Reading the mutations of a minibinder against RimM

The target is the bacterial ribosome maturation factor RimM, or possibly one domain of it. Its site combines strands and loops, offering exposed backbone for hydrogen bonding and a hydrophobic patch bordered by charged side chains.

Target sequence: MGSDTTYVRHVPAEYLECGKIINIHGLDGTVKLESWCDTPDVLASLPCIYFAENGAYRRCTIMRASVQKRFVLAHLEGTDTPEDAEKLRGLTVYAARNDLPVPEGAHFIADLIGLPVIDADTGREYGVLTDVFNAGASDIYCIATPDGERMMPAVPEFVISVDIESAIRVRPIEGMFD

The starting binder, 69 residues long: GPIIPLDIKDVEKLFEAEPGEIFEVINLDTAEDFQELLKVIREVNETGRVYFHVEYVDGKYIVHVEPPR

Predicted structure:
């Protein structure tokens, strides 16, 4: 994917505001960012950021970054002079939701919606995940099936694996998808 | 507070649950029992009157009734 020419269509909650370019730094095009992430380390660890342009998001690779107190100093692909950096001053930067840290074993709901739910042992397709809600210690998966909606706790006993590019593999209790 | 056993047949009592109560749901024998429990939990949480914090421990469902979020 060409980072400088790739535009991603804007959708709600797919890209999150994660900071603002507040200054230039030095002579090599490095920019200084105010971080709106949980910590500056989150922003500094991203593979890329995005700028909002004409109803879409333009991807921009972070070549290197470091934390300076509560700020991030970043060298962005194609921003190599103070003049380049000055053009970016004041811009809000966005992170792709999928690049933001989640607790181990958790997933963004947007990544799960639409995934087929299949039997981990037989490959039988039960349905499609349509919603997730939290019930404290675990999330509950809501699955559309030919026989109506089914709900299943997202716990290791039932959810064997989640591959956001293919399927959610499950071992349901007997009768759950009958 | 004490953990109160709640038979799945009586799950509609959760609509009247108050913060601080703790229930162990018993006699969850069938997939339909689990569906009924989860539907009630979702429905009560959507009302905003209380919040159910549910734990699955050693094959048991423990429902902690918390103040609304």
């Amino acid at each position: 994917m060409g980072s400088d020419t790739t535009y991603v269509r804007h959708v709600p909650a797919e890209y999150l505001e994660c900071g603002k370019i507040i200054n230039i730094h030095g002579l090599d095009g490095t920019v200084k960012l105010e971080s709106w992430c949980d910590t500056p380390d989150v922003l500094a660890s991203l593979p890329c950021i995005y700028f909002a342009e004409n109803g879409a998001y333009r991807r921009c690779t972070i070549m290197r970054a470091s934390v300076q107190k509560r700020f991030v100093l970043a060298h962005l692909e194609g921003t190599d002079t103070p003049e380049d950096a000055e053009k970016l001053r004041g811009l809000t930067v966005y992170a792709a939701r999928n690049d933001l840290p989640v607790p181990e074993g958790a997933h963004f709901i947007a990544d799960l919606i639409g995934l087929p739910v299949i039997d981990a042992d037989t490959g039988r397709e039960y349905g499609v995940l349509t919603d997730v809600f939290n019930a404290g210690a675990s999330d509950i998966y809501c699955i559309a099936t030919p026989d109506g909606e089914r709900m299943m706790p997202a716990v290791p006993e039932f959810v064997i694996s989640v591959d956001i590019e293919s399927a959610i593999r499950v071992r349901p209790i007997e009768g759950m998808f009958d | 507070g004490p953990i109160i056993p709640l038979d799945i047949k009586d799950v509609e009592k959760l609509f009247e649950a108050e913060p601080g109560e703790i229930f162990e749901v018993i006699n969850l024998d069938t997939a339909e029992d689990f569906q009924e429990l989860l539907k009630v939990i979702r429905e009560v949480n959507e009302t905003g009157r209380v919040y159910f914090h549910v734990e699955y421990v050693d094959g048991k469902y423990i429902v902690h009734v918390e103040p609304p979020r």

The binder's second helix lies against target Met151 and its neighbours, while its third strand runs along target Asn134 to Ala137. All structures and binding effects here are model predictions, and experiments might show something different. Each mutant is compared with the parent sequence, the best design so far, and mutations are always in the binder.

The first mutant is Phe52→Ile, at a strand residue that only grazes target Ala135 and Gly136. Computed binding goes down. The mutant cannot be placed reliably on the target, which those faint contacts do not explain.

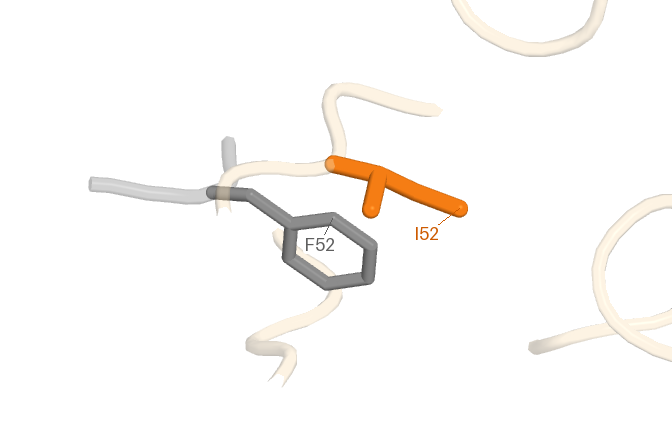
Phe52→Ile, with the old side chain gray and the new one orange; target residues, blue in these close-ups, are too distant to be drawn here. Here and below, any dashes link polar atoms that lie close in one sampled model; the discussion ignores those that don't recur across predictions.

Arg42→Ser changes a helix residue that forms salt bridges with target Asp131 and Glu149 and rests on Phe133 and Met151. The mutation is predicted to be deleterious. No dependable pose emerges; serine probably lacks both the reach and the charge for these partners.

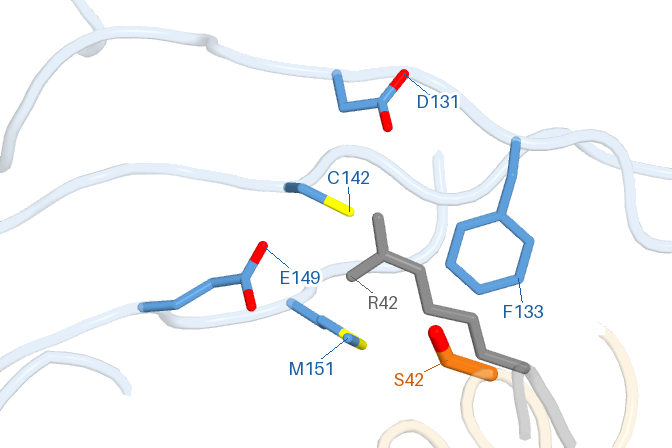
Arg42→Ser, with target Asp131, Phe133, Cys142, Glu149 and Met151.

Arg42→Lys replaces the same arginine, with its two salt bridges. This is predicted to be neutral, and the parent sequence stays. Lysine pairs with target Glu149 and touches Phe133, Cys142 and Met151, so another long, positive side chain seems adequate here.

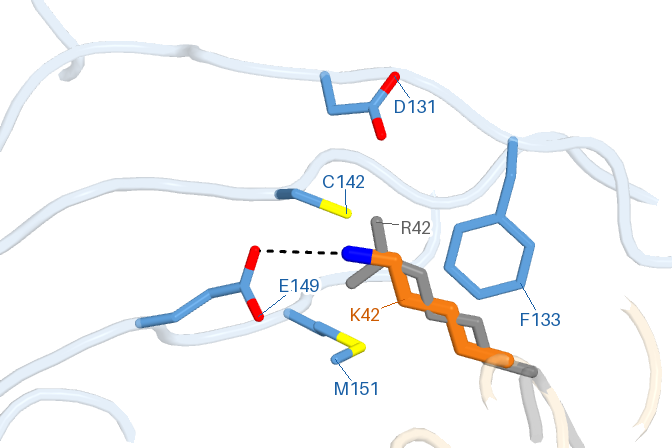
Arg42→Lys beside target Asp131, Phe133, Cys142, Glu149 and Met151.

Phe34→Trp + His53→Ser alters a helix residue touching target Ile173 and a strand residue touching target Gly136. Computed binding goes up sharply, and both mutations enter the parent sequence. Trp34 reaches target Pro153 as well as Ile173, Ser53 only skims the target loop, and binder Arg42 loses its bridge to target Asp131. Wider hydrophobic coverage or less crowding at the loop could be responsible, but neither mutation can be credited alone.

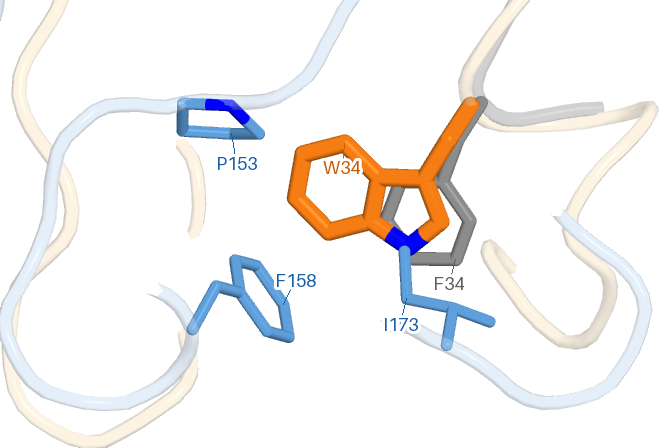
Phe34→Trp, with target Pro153, Phe158 and Ile173.

Val54→Ile enlarges a strand residue that lies against target Ala135 and makes backbone hydrogen bonds with Ala135 and Ala137. It is expected to hurt badly. Of these contacts only the Ala135 bond survives, and binder Tyr56 leaves target Val155. Extra bulk on an already β-branched side chain may push the strand out of position.

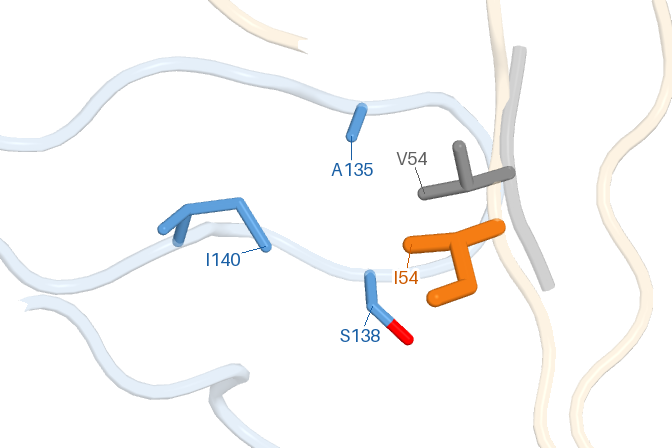
Val54→Ile near target Ala135, Ser138 and Ile140.

In Phe52→Glu + Tyr56→Lys, both on the strand, the old phenylalanine brushes target Ala135 and the tyrosine covers target Val155 and Glu157. Computed binding goes down steeply. Lys56 forms a salt bridge with target Glu157, but Glu52 finds no lasting partner and binder Val54 loses its bond to target Ala137. The new charge pair apparently cannot make up for two lost aromatic rings and reduced strand pairing.

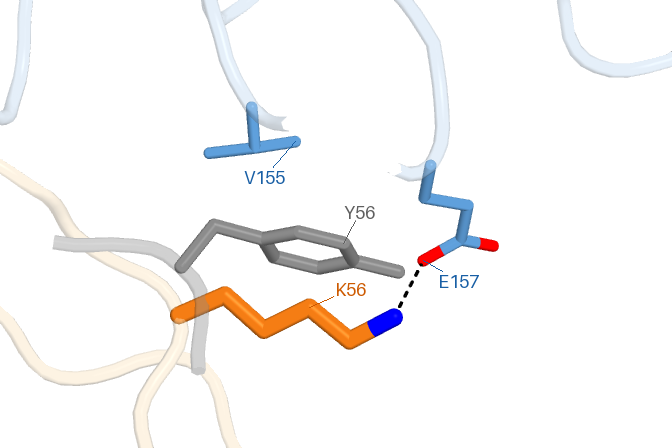
Tyr56→Lys with target Val155 and Glu157, the old binder laid onto the new pose.

Phe52→Met puts a flexible chain in place of the ring that brushes target Ala135. It is predicted to be strongly deleterious, and the binding pose becomes uncertain. Target contacts offer no explanation; the position may matter for the binder's own packing.

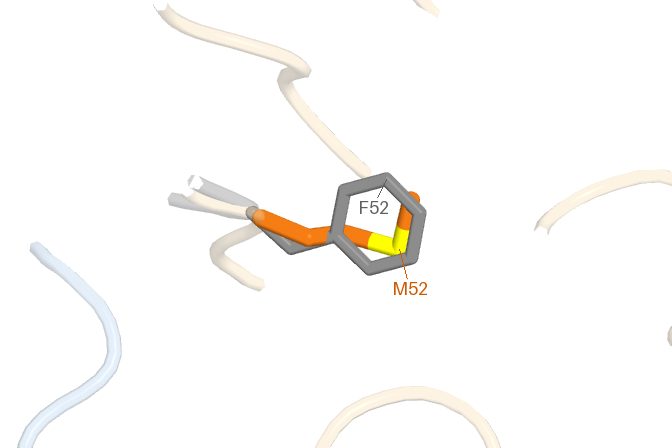
Phe52→Met laid onto the earlier design's pose, with no target residue near enough to draw.

Leu38→Tyr + Tyr51→Trp changes a helix leucine seated on target Ile140, Met151, Met152 and Pro153, and a strand tyrosine hydrogen-bonded to target Asn134 and Gly136. The pair is expected to hurt greatly. No reliable complex is obtained. Tyrosine may overfill the leucine's space, or tryptophan may disrupt the hydrogen bonds, but the effects cannot be separated.

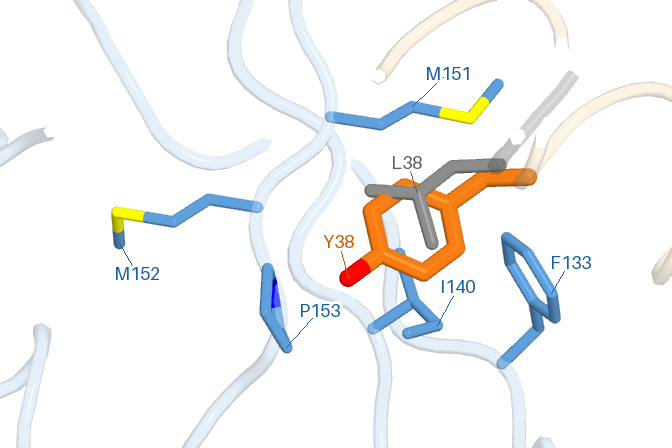
Leu38→Tyr among target Phe133, Ile140, Met151, Met152 and Pro153.

Next is Arg42→Lys + Tyr56→Thr. The arginine contacts target Phe133, Met151 and Glu149, and the tyrosine target Val155 and Glu157. Computed binding goes down. Lys42 keeps only target Phe133, and Thr56 hardly reaches target Val155. Since lysine alone is predicted to be neutral in the starting design, the lost ring is the likelier cause, although the parent sequence now differs.

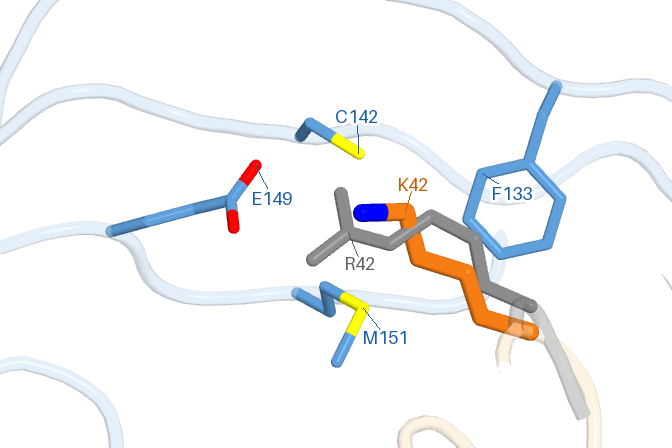
Arg42→Lys, with target Phe133, Cys142, Glu149 and Met151.

Ala31→Phe + Tyr51→Val replaces a helix alanine tucked against target Gly175 and Met176, and the tyrosine that bonds to target Asn134 and Gly136. Together they are predicted to be highly deleterious, leaving no trustworthy pose. Valine's side chain cannot hydrogen-bond and phenylalanine may crowd the target loop, so either could contribute.

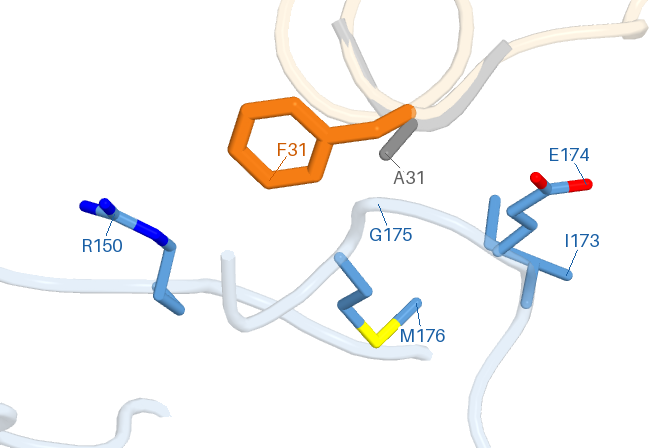
Ala31→Phe facing target Arg150, Ile173, Glu174, Gly175 and Met176.

Phe52→Leu again exchanges the ring at the fringe of target Ala135. Computed binding is about unchanged, and Phe52 is kept. Leucine touches the target just as lightly. Perhaps its shape, branched at the γ carbon like phenylalanine, suits the binder's fold better than that of isoleucine or methionine.

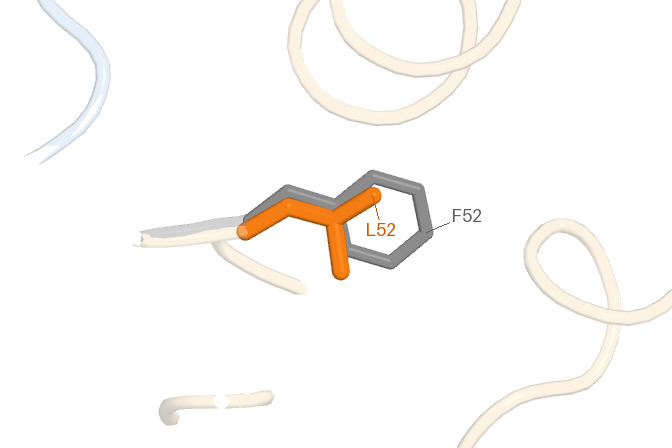
Phe52→Leu, with no target residue within drawing distance.

Ala31→Tyr + Gln35→Asp changes the alanine beside target Gly175 and Met176, and a helix glutamine that leans on target Arg150 and hydrogen-bonds to the Met151 backbone. This mutant is expected to hurt. Tyr31 contacts target Arg150, Ile173 and Met176 and bonds to the Met151 backbone, but Asp35 scarcely reaches the target. The tyrosine's added contacts may not offset what the shorter, charged aspartate gives up.

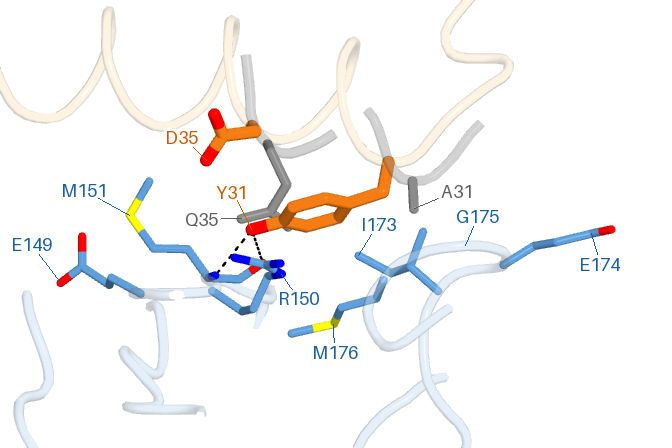
Ala31→Tyr + Gln35→Asp, with target Glu149 to Met151 and Ile173 to Met176.

Val54→Leu replaces the valine whose backbone pairs with target Ala135 and Ala137. The mutation is predicted to be beneficial and joins the parent sequence. Leu54 pairs with target Ala135 and Ser138, while binder Ser53 now bonds to the backbone of target Ala137. Leucine branches farther from the backbone than valine or isoleucine, which may let the strand settle better along the loop.

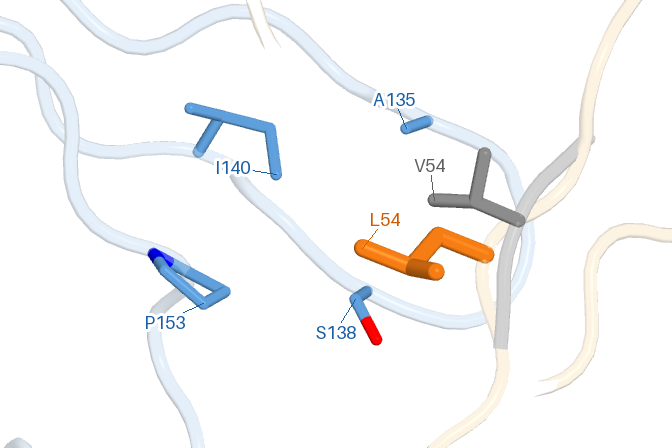
Val54→Leu near target Ala135, Ser138, Ile140 and Pro153.

Phe52→Ile returns in this new parent sequence, where the ring skims target Ala135 and Gly136. It is again predicted to be deleterious. Isoleucine makes the same faint contacts, so the cause may lie within the binder.

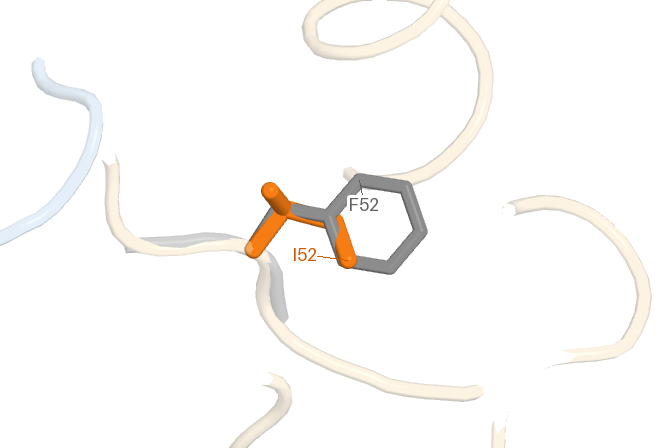
Phe52→Ile, with no target residue close enough to appear.

Trp34→Leu shrinks a helix residue now touching target Pro153, Phe158 and Ile173. Computed binding goes up, and the mutation is kept. Leu34 makes only glancing contacts, but binder Gln35 settles onto target Met151, and binder Tyr56 onto target Glu157 and Phe158. The smaller side chain may give other interface residues room to fit, which casts doubt on tryptophan's bulk as the source of the earlier gain.

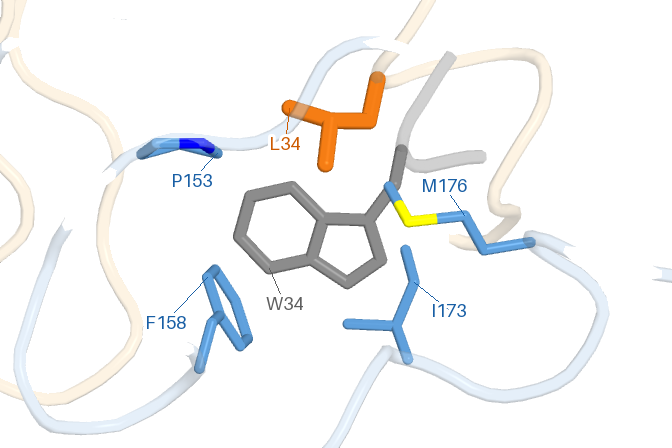
Trp34→Leu, with target Pro153, Phe158, Ile173 and Met176.

The best design overall differs from the start by Phe34→Leu + His53→Ser + Val54→Leu. Its computed binding is far better, and its interface is modelled with confidence.

Final sequence: GPIIPLDIKDVEKLFEAEPGEIFEVINLDTAEDLQELLKVIREVNETGRVYFSLEYVDGKYIVHVEPPR

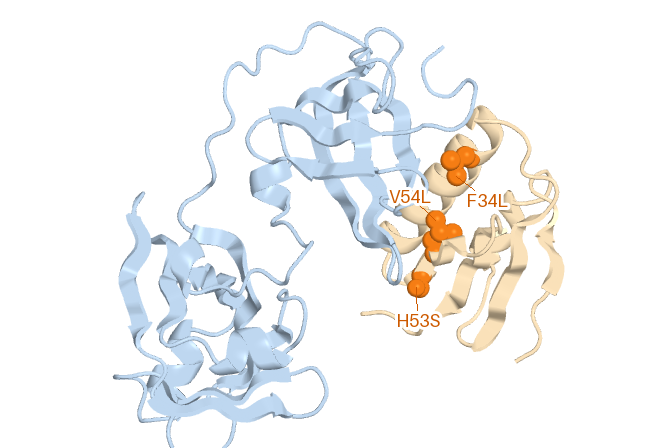
The whole final complex, with the target pale blue, the binder pale orange and the side chains that differ from the start as orange spheres.

Against this target, the predictions favor a helix and a strand working together. On the binder's helix, Leu38 sits on target Ile140, Met151 and Met152, Gln35 bonds to the Met151 backbone, Lys39 lies against that methionine, and the small Ala31 fits beside target Gly175 and Met176. Position 42 prefers a long, positive side chain facing target Glu149, and position 34 does better with leucine than tryptophan.

On the binder's strand, the predictions favor Tyr51 bonding to target Asn134 and Gly136, a small, polar Ser53, Leu54 with its backbone paired to the target, and the Tyr56 ring over target Val155, Glu157 and Phe158. Position 52 prefers phenylalanine or leucine despite hardly meeting the target. They disfavor serine at 42, isoleucine at 52 or 54, and methionine at 52. Large rings at 31 or 38, aspartate at 35 and replacement of either strand tyrosine also look best avoided, though that evidence comes only from double mutants.